# Designing a minibinder against a Blumeria TMEM205-like protein

The target is a TMEM205-like domain-containing protein from Blumeria, possibly a single domain of it.

Target sequence: MSDVSLFNTRAPYHITVYGLLSGTQFFQSFIGSIVAYKVLSRPEFSRLQQKLFPIYFTLQTTLSALLFFTFPGGKTLTSGFNGARSDKWGAFIPLATTFITSSLNLLLIGPATTSIMLERKVQETRDNKKCTDQGPHSEQMEKLNFRFGTLHSLSTLCNLAGFIGTVWYGSTLAKRIR

Starting binder, 76 residues: SSWLETASEIADEVIEMLKNGEIDDEYAYYVYRMLIENAALGVLSSLETDDEEFKEATKELVEKVLEIDMLIGRRF

The two are predicted to dock like this:
Amino acid sequence: MSDVSLFNTRAPYHITVYGLLSGTQFFQSFIGSIVAYKVLSRPEFSRLQQKLFPIYFTLQTTLSALLFFTFPGGKTLTSGFNGARSDKWGAFIPLATTFITSSLNLLLIGPATTSIMLERKVQETRDNKKCTDQGPHSEQMEKLNFRFGTLHSLSTLCNLAGFIGTVWYGSTLAKRIR
Amino acid sequence: SSWLETASEIADEVIEMLKNGEIDDEYAYYVYRMLIENAALGVLSSLETDDEEFKEATKELVEKVLEIDMLIGRRF
């Protein structure tokens, strides 16, 4: 009711930004991707995800940064460590996790994955053999396939950590609702 | 049907595609990412419920996601 006015003037912004962050994550994971999987051919699904994930990580990075800087009681980045007794573990660490993991995906892992996918396509032409075909691959294709798998695994783990961070922070926000 | 049942059915389909060699690596990783997030939410939700049917469905999905991870790793 009027409890929002007891925090600070940024509480309505903060709650709205969290809703956008969590809503984007839930839509992508539980609605958008599932519907796309069911209605698109395999190449169409992959192409869609390839275009959506950079947008998704941009949103995650931006919205988590806004949550971090609009956190009630925060003044500087280090104020999150020295805030109220539960704010460090319930707010700062979860939000920092989401921001860092989405930033890594957006700026480092995503571009590297795209580069490797392109190199694999070139190597397929040189080898006259698809990267997914059975049998022995050239030494270069084996190296590219290993990097491809490693980058995707890292991206997935970062995304999962960021998802967990958002859910964890939602628990903190629930304590502010009566 | 529940969202865990839907994810589990998709996982089964992906496992079959990977075993048959019919799936593209990039496609497999995007679907795997979707499925691991569903499994993670199932695990987190299991901590807040006593519903044994839900917990068993979550365990089943986690096992399938781990099988997908192994199959993806073996293709290279």

The site is mostly helical, spanning the target's Ser29 to Phe53 and Phe148 to Leu160, with Met117, Arg120 and a loop around Thr132 nearby. All structures and binding outcomes here come from computation, not experiment. Each step edits the template, the best design so far.

## Glu22Gln + Leu44Val + Phe76Tyr

Q: What is the predicted binding outcome of these edits?

A: A reduction. Gln22 keeps the backbone hydrogen bond to target Arg42, and Val44 newly reaches target Ile164 and Val167. Tyr76 trades target Phe148 for Cys131 and Thr132. The pose shifts, and no single edit can be blamed.

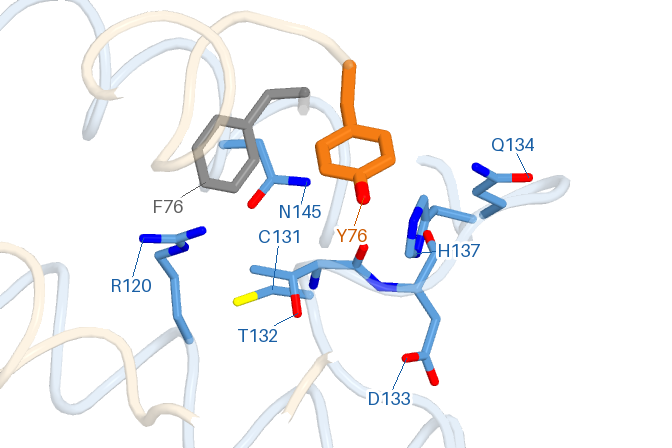
Phe76Tyr near target Cys131, Thr132 and Asn145, with the old side chain gray, the new one orange and target residues blue. In every panel, a dashed line is a polar contact in that particular model; the discussion ignores those that don't recur across predictions.

## Val31Thr

Q: Suppose Val31Thr were present. Would the binder be predicted to bind more poorly?

A: No, about as well as before. Threonine resembles valine in shape and still rests against target Tyr37 and Phe45, which may explain the tolerance. The template keeps valine.

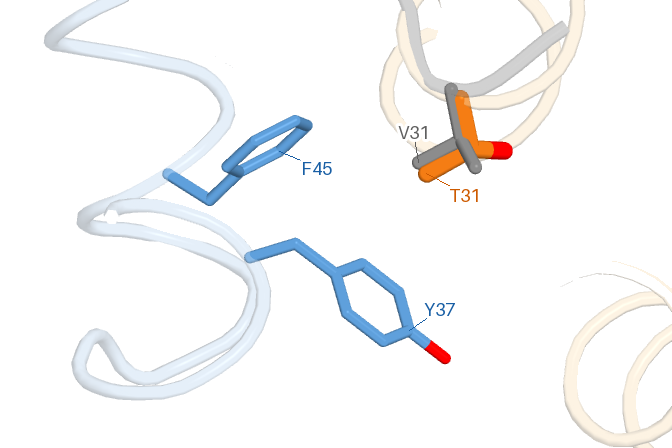
Val31Thr beside target Tyr37 and Phe45.

## Ile10Gly + Val14Met

Q: Does Ile10Gly + Val14Met impair predicted binding?

A: No; binding is left essentially intact. In the first helix, Gly10 gives up most of isoleucine's contact with target Ile34 and Tyr37, while Met14 finds no steady partner. Binder Thr6 now meets target Ile34 and Lys38, perhaps compensating. Neither edit is kept.

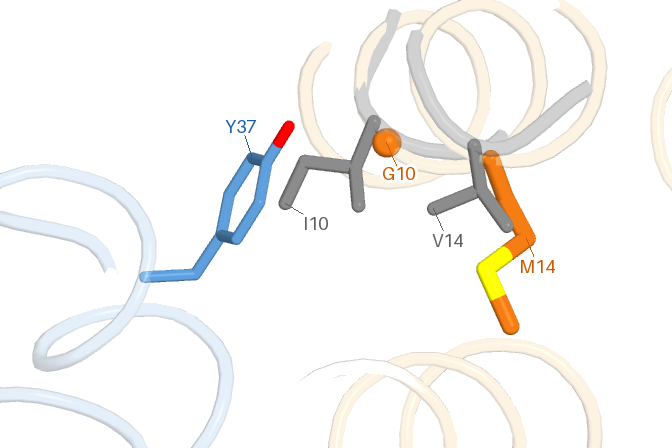
Ile10Gly + Val14Met near target Tyr37, with the old binder laid onto the new pose.

## Glu26Arg + Arg33Tyr

Q: Would this pair be expected to mature affinity?

A: No, it erodes predicted affinity. In the second helix, Glu26 hydrogen-bonds to target Gln50, and Arg33 to target Ser155 while lying against Phase-matched neighbour Phe53. The variant has no reliable pose, so the charge reversal and the new ring cannot be judged separately.

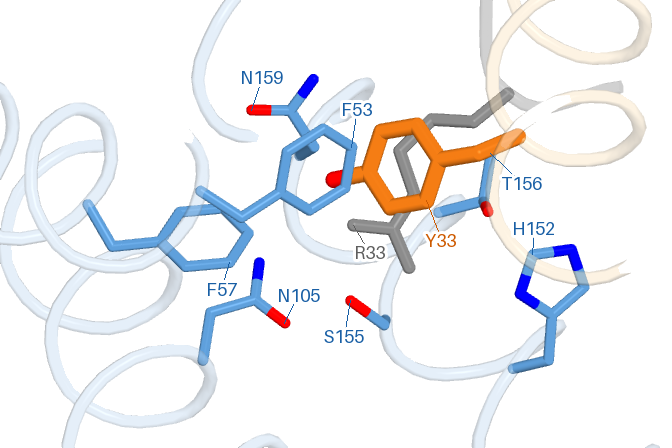
Arg33Tyr among target Phe53, Ser155, Thr156 and Asn159.

## Met34Gln

Q: Does Met34Gln strengthen predicted binding?

A: No, it gets far weaker. Met34 nestles against target Ser33 and Ile34, and with glutamine the complex cannot be modelled confidently. The lengths are similar, so the likely cost is a polar amide in a spot suited to a nonpolar chain.

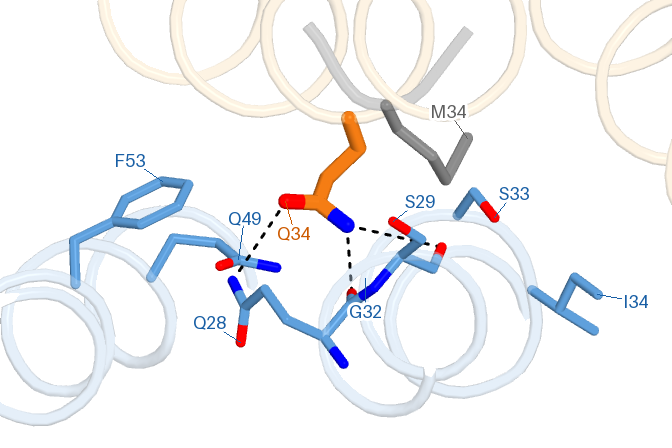
Met34Gln near target Ser33 and Ile34.

## Glu26Asp + Asn38Asp

Q: Say whether Glu26Asp + Asn38Asp raises predicted binding.

A: It doesn't; it lowers it. Asp26 still touches target Met117 but, being shorter, loses the hydrogen bond to Gln50. Asp38 stays against target Phe30 but lacks asparagine's donor group and loses the bond to Ser29's backbone. Either loss could matter.

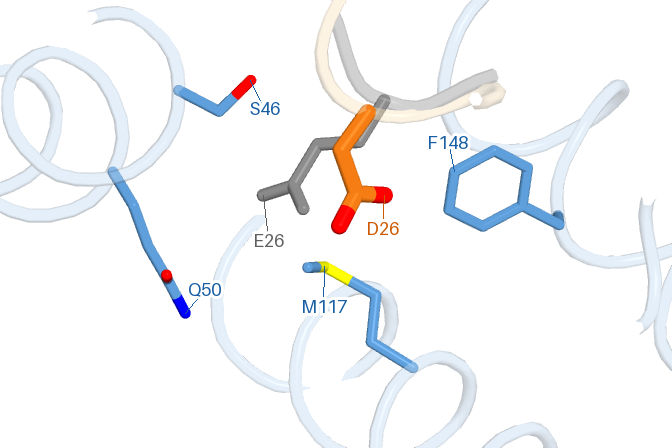
Glu26Asp near target Gln50 and Met117.

## Ile36Gln

Q: How does Ile36Gln affect predicted binding?

A: It reduces it. Ile36 grazes target Thr156 and Leu160, whereas glutamine leans on Thr156 alone. Binder Asp25 also loses target Thr132. The patch may prefer a nonpolar partner.

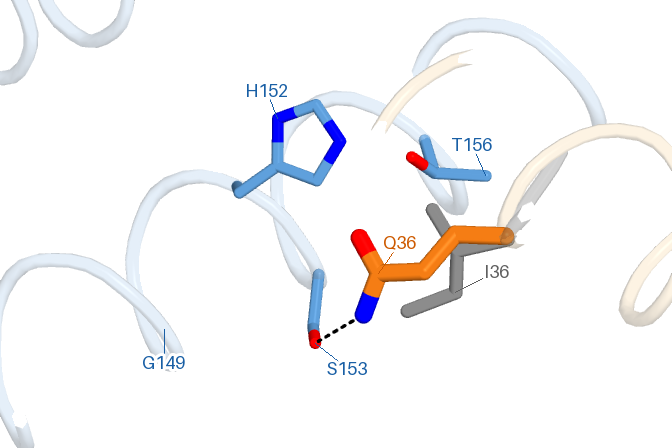
Ile36Gln near target His152 and Thr156, with the old binder laid onto the new pose.

## Tyr27Ile + Met34Asn + Ala40Trp

Q: With these edits, would the binder be a poorer one in the model?

A: Yes, a poorer one. Tyr27's ring spans target Tyr37, Arg42 and Phe45, while Ala40 only brushes target Leu160. No trustworthy pose emerges for the variant. A polar residue at 34 echoes Met34Gln, but the lost ring or the bulky tryptophan could also contribute.

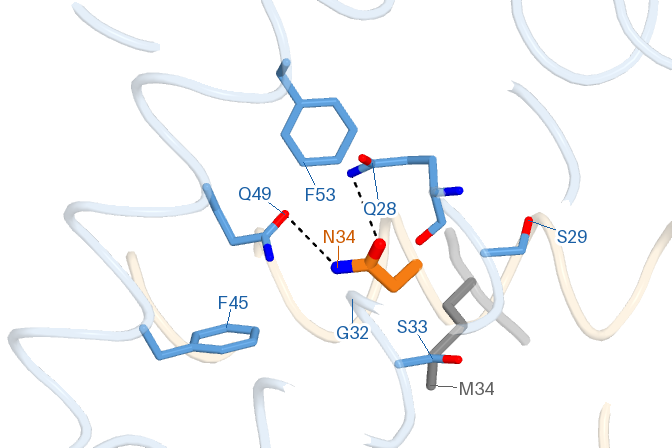
Met34Asn near target Ser29, Ser33 and Phe53.

## Met17Gln + Ala57Glu

Q: Does Met17Gln + Ala57Glu impair predicted binding?

A: No, it improves it. Gln17 lies against target Arg42 as methionine did, and position 57, in the third helix, has no steady target contact before or after. The contacts do not explain the gain. Both edits enter the template.

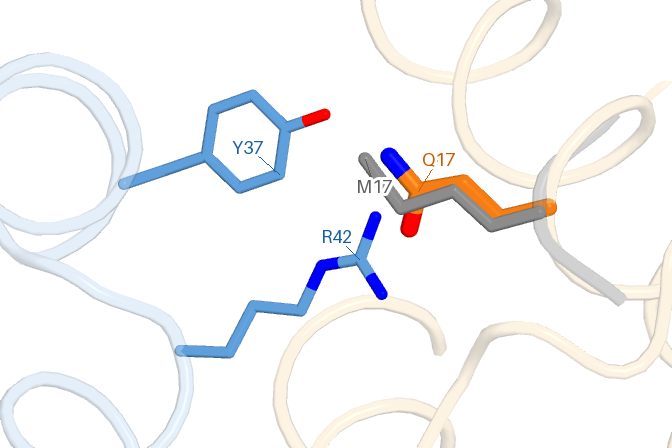
Met17Gln near target Tyr37 and Arg42.

## Ala40Tyr

Q: Would Ala40Tyr count as affinity-maturing in the model?

A: No, it erodes predicted affinity. Tyrosine presses on target Leu160, but binder Ile36 loses that same residue and binder Asp25 loses target Phe148. The large ring seems to displace existing contacts.

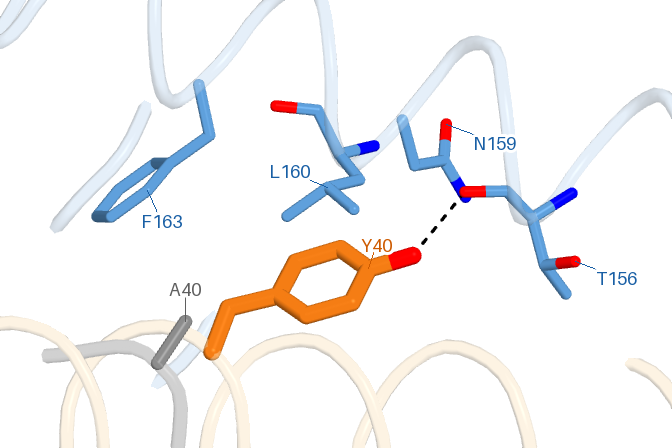
Ala40Tyr near target Leu160 and Phe163.

## Trp3Phe + Ile36Val + Asn38His

Q: Does this combination strengthen predicted binding?

A: Yes, greatly. His38 gives up the hydrogen bond to target Ser29's backbone but touches Ile34 as well as Phe30. Val36 keeps target Thr156 and Leu160, and position 3 still has no steady contact. Histidine's ring may cover the nonpolar patch better, though no edit is tested alone. All three join the template.

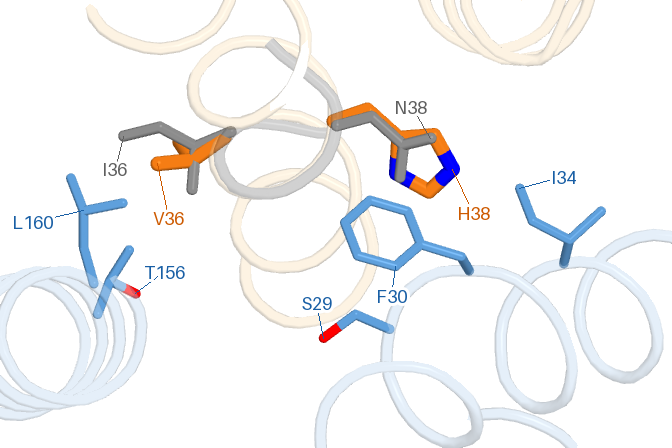
Asn38His and Ile36Val with target Phe30, Ile34, Thr156 and Leu160.

## Arg33Asn

Q: Say whether Arg33Asn raises predicted binding.

A: It does. Arginine touches target Phe53 and hydrogen-bonds to Ser155; asparagine instead bonds to target Thr156 and Asn159. A short amide that both donates and accepts hydrogen bonds appears to suit these polar neighbours. The template takes Asn33.

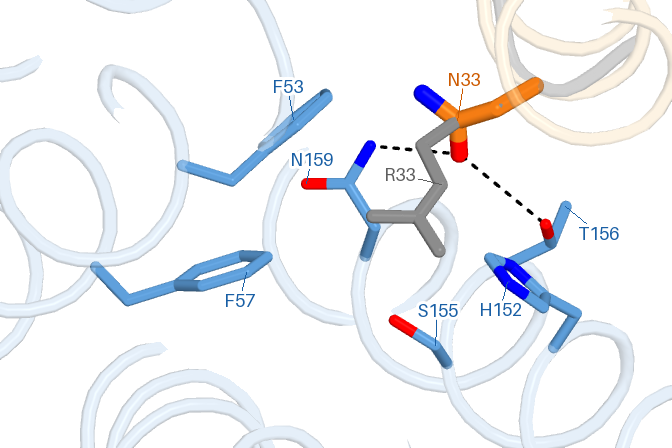
Arg33Asn among target Ser155, Thr156 and Asn159.

## Val36Leu + Leu41Val

Q: What binding outcome is predicted for Val36Leu + Leu41Val?

A: A reduction. Leu36 keeps target Leu160 but loses Thr156, while Val41 keeps target Phe30 and adds Phe163. Binder Asn33 also loses its hydrogen bond to target Thr156, so the reshaped side chains may unsettle that polar fit.

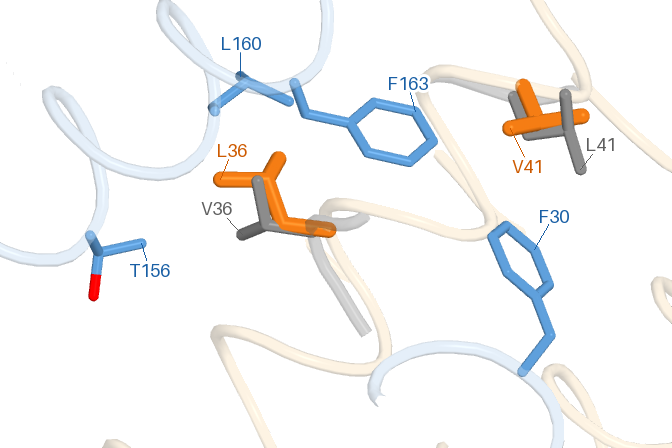
Val36Leu and Leu41Val with target Phe30, Thr156, Leu160 and Phe163.

## Glu37Ala

Q: Suppose Glu37Ala were present. Would the modelled binder be poorer?

A: Yes, it would. Glu37 hydrogen-bonds to target Ser29 and Asn159, bridging both sides of the site, whereas alanine merely touches target Phe30. Binder Tyr29 also moves from target Phe148 and Gly149 toward Phe53 and Ser155. The bridge probably helps hold the helix in place.

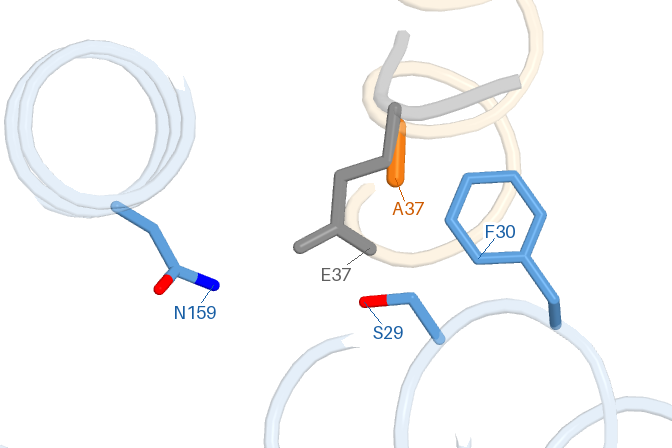
Glu37Ala near target Ser29, Phe30 and Asn159.

## Glu26Gly + Arg74Gln

Q: Does Glu26Gly + Arg74Gln impair predicted binding?

A: Yes, it is impaired. Gly26 loses the hydrogen bond to target Gln50 and only skims Ser46 and Phe148; glycine can also destabilize a helix. Position 74 has no steady target contact either way, making 26 the likelier cause.

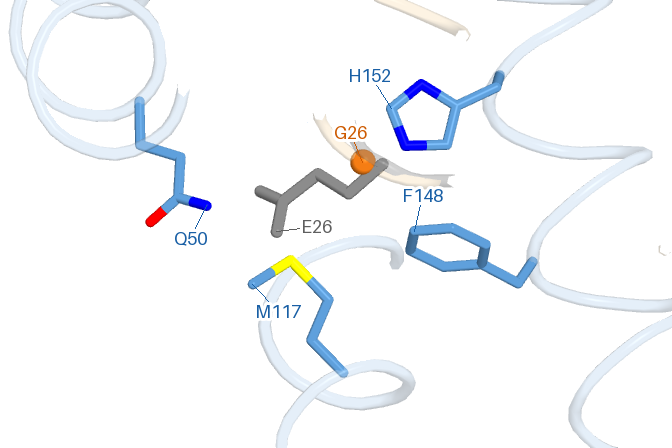
Glu26Gly near target Gln50 and Phe148.

## Thr6Tyr + Ile23Tyr + Tyr30Val

Q: Would these edits be expected to mature affinity?

A: No, predicted affinity falls sharply. Tyr6 leaves target Ile34, and Tyr23, in a loop, leaves target Arg42. Val30 retains target Phe45, Gln49 and Phe53 but loses Ser46, Gln50 and His152. Binder Asn33's bond to target Thr156 also goes. Losing the central ring is a plausible cause, though it is not isolated.

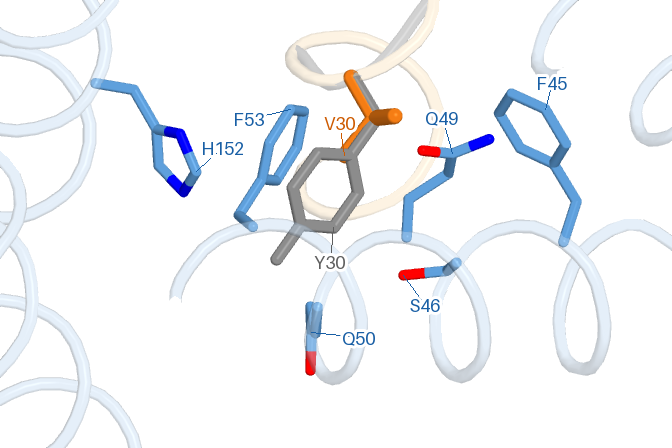
Tyr30Val among target Phe45, Gln49, Gln50, Phe53 and His152.

## The final design

The best design carries Trp3Phe + Met17Gln + Arg33Asn + Ile36Val + Asn38His + Ala57Glu. It is predicted to bind far better than the start, with a confidently modelled interface.

Final sequence: SSFLETASEIADEVIEQLKNGEIDDEYAYYVYNMLVEHAALGVLSSLETDDEEFKEETKELVEKVLEIDMLIGRRF

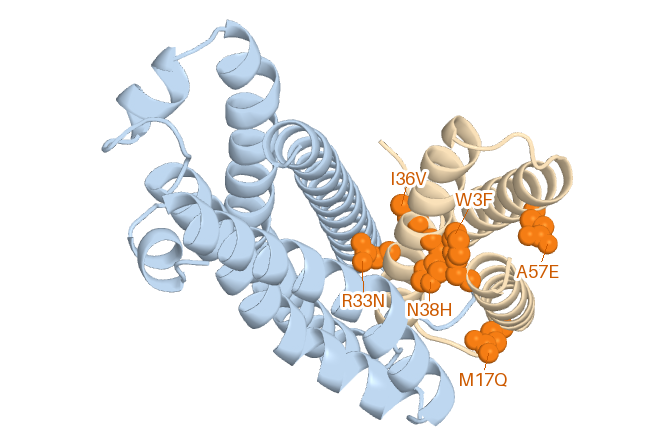
The final complex, with the target pale blue, the binder pale orange and side chains that differ from the start as orange spheres.

## What this target wants from a binder

The binder's second helix carries most of the interface. The predictions favor nonpolar Met34 against target Ser33 and Ile34, Glu37 bridging target Ser29 and Asn159, and Asn33 bonding to target Thr156 and Asn159. Each is supported by a single edit.

Combined edits give less certain support to Glu26 reaching target Gln50, tyrosines at 27 and 30 against target Phe45, compact Val36 by target Thr156 and Leu160, and His38 over target Phe30 and Ile34. Binder Asp25's salt bridge to target Arg120 and binder Tyr29's contact with target Phe148 and His152 appear in the final model, but neither position is edited. Position 31 tolerates threonine, and 10 and 14 seem forgiving.

The predictions argue against polar amides at 34 or 36, large rings at 40, and removing the glutamate at 37. Every variant that replaces Glu26 or Tyr30 is also predicted to bind worse, though always alongside other edits.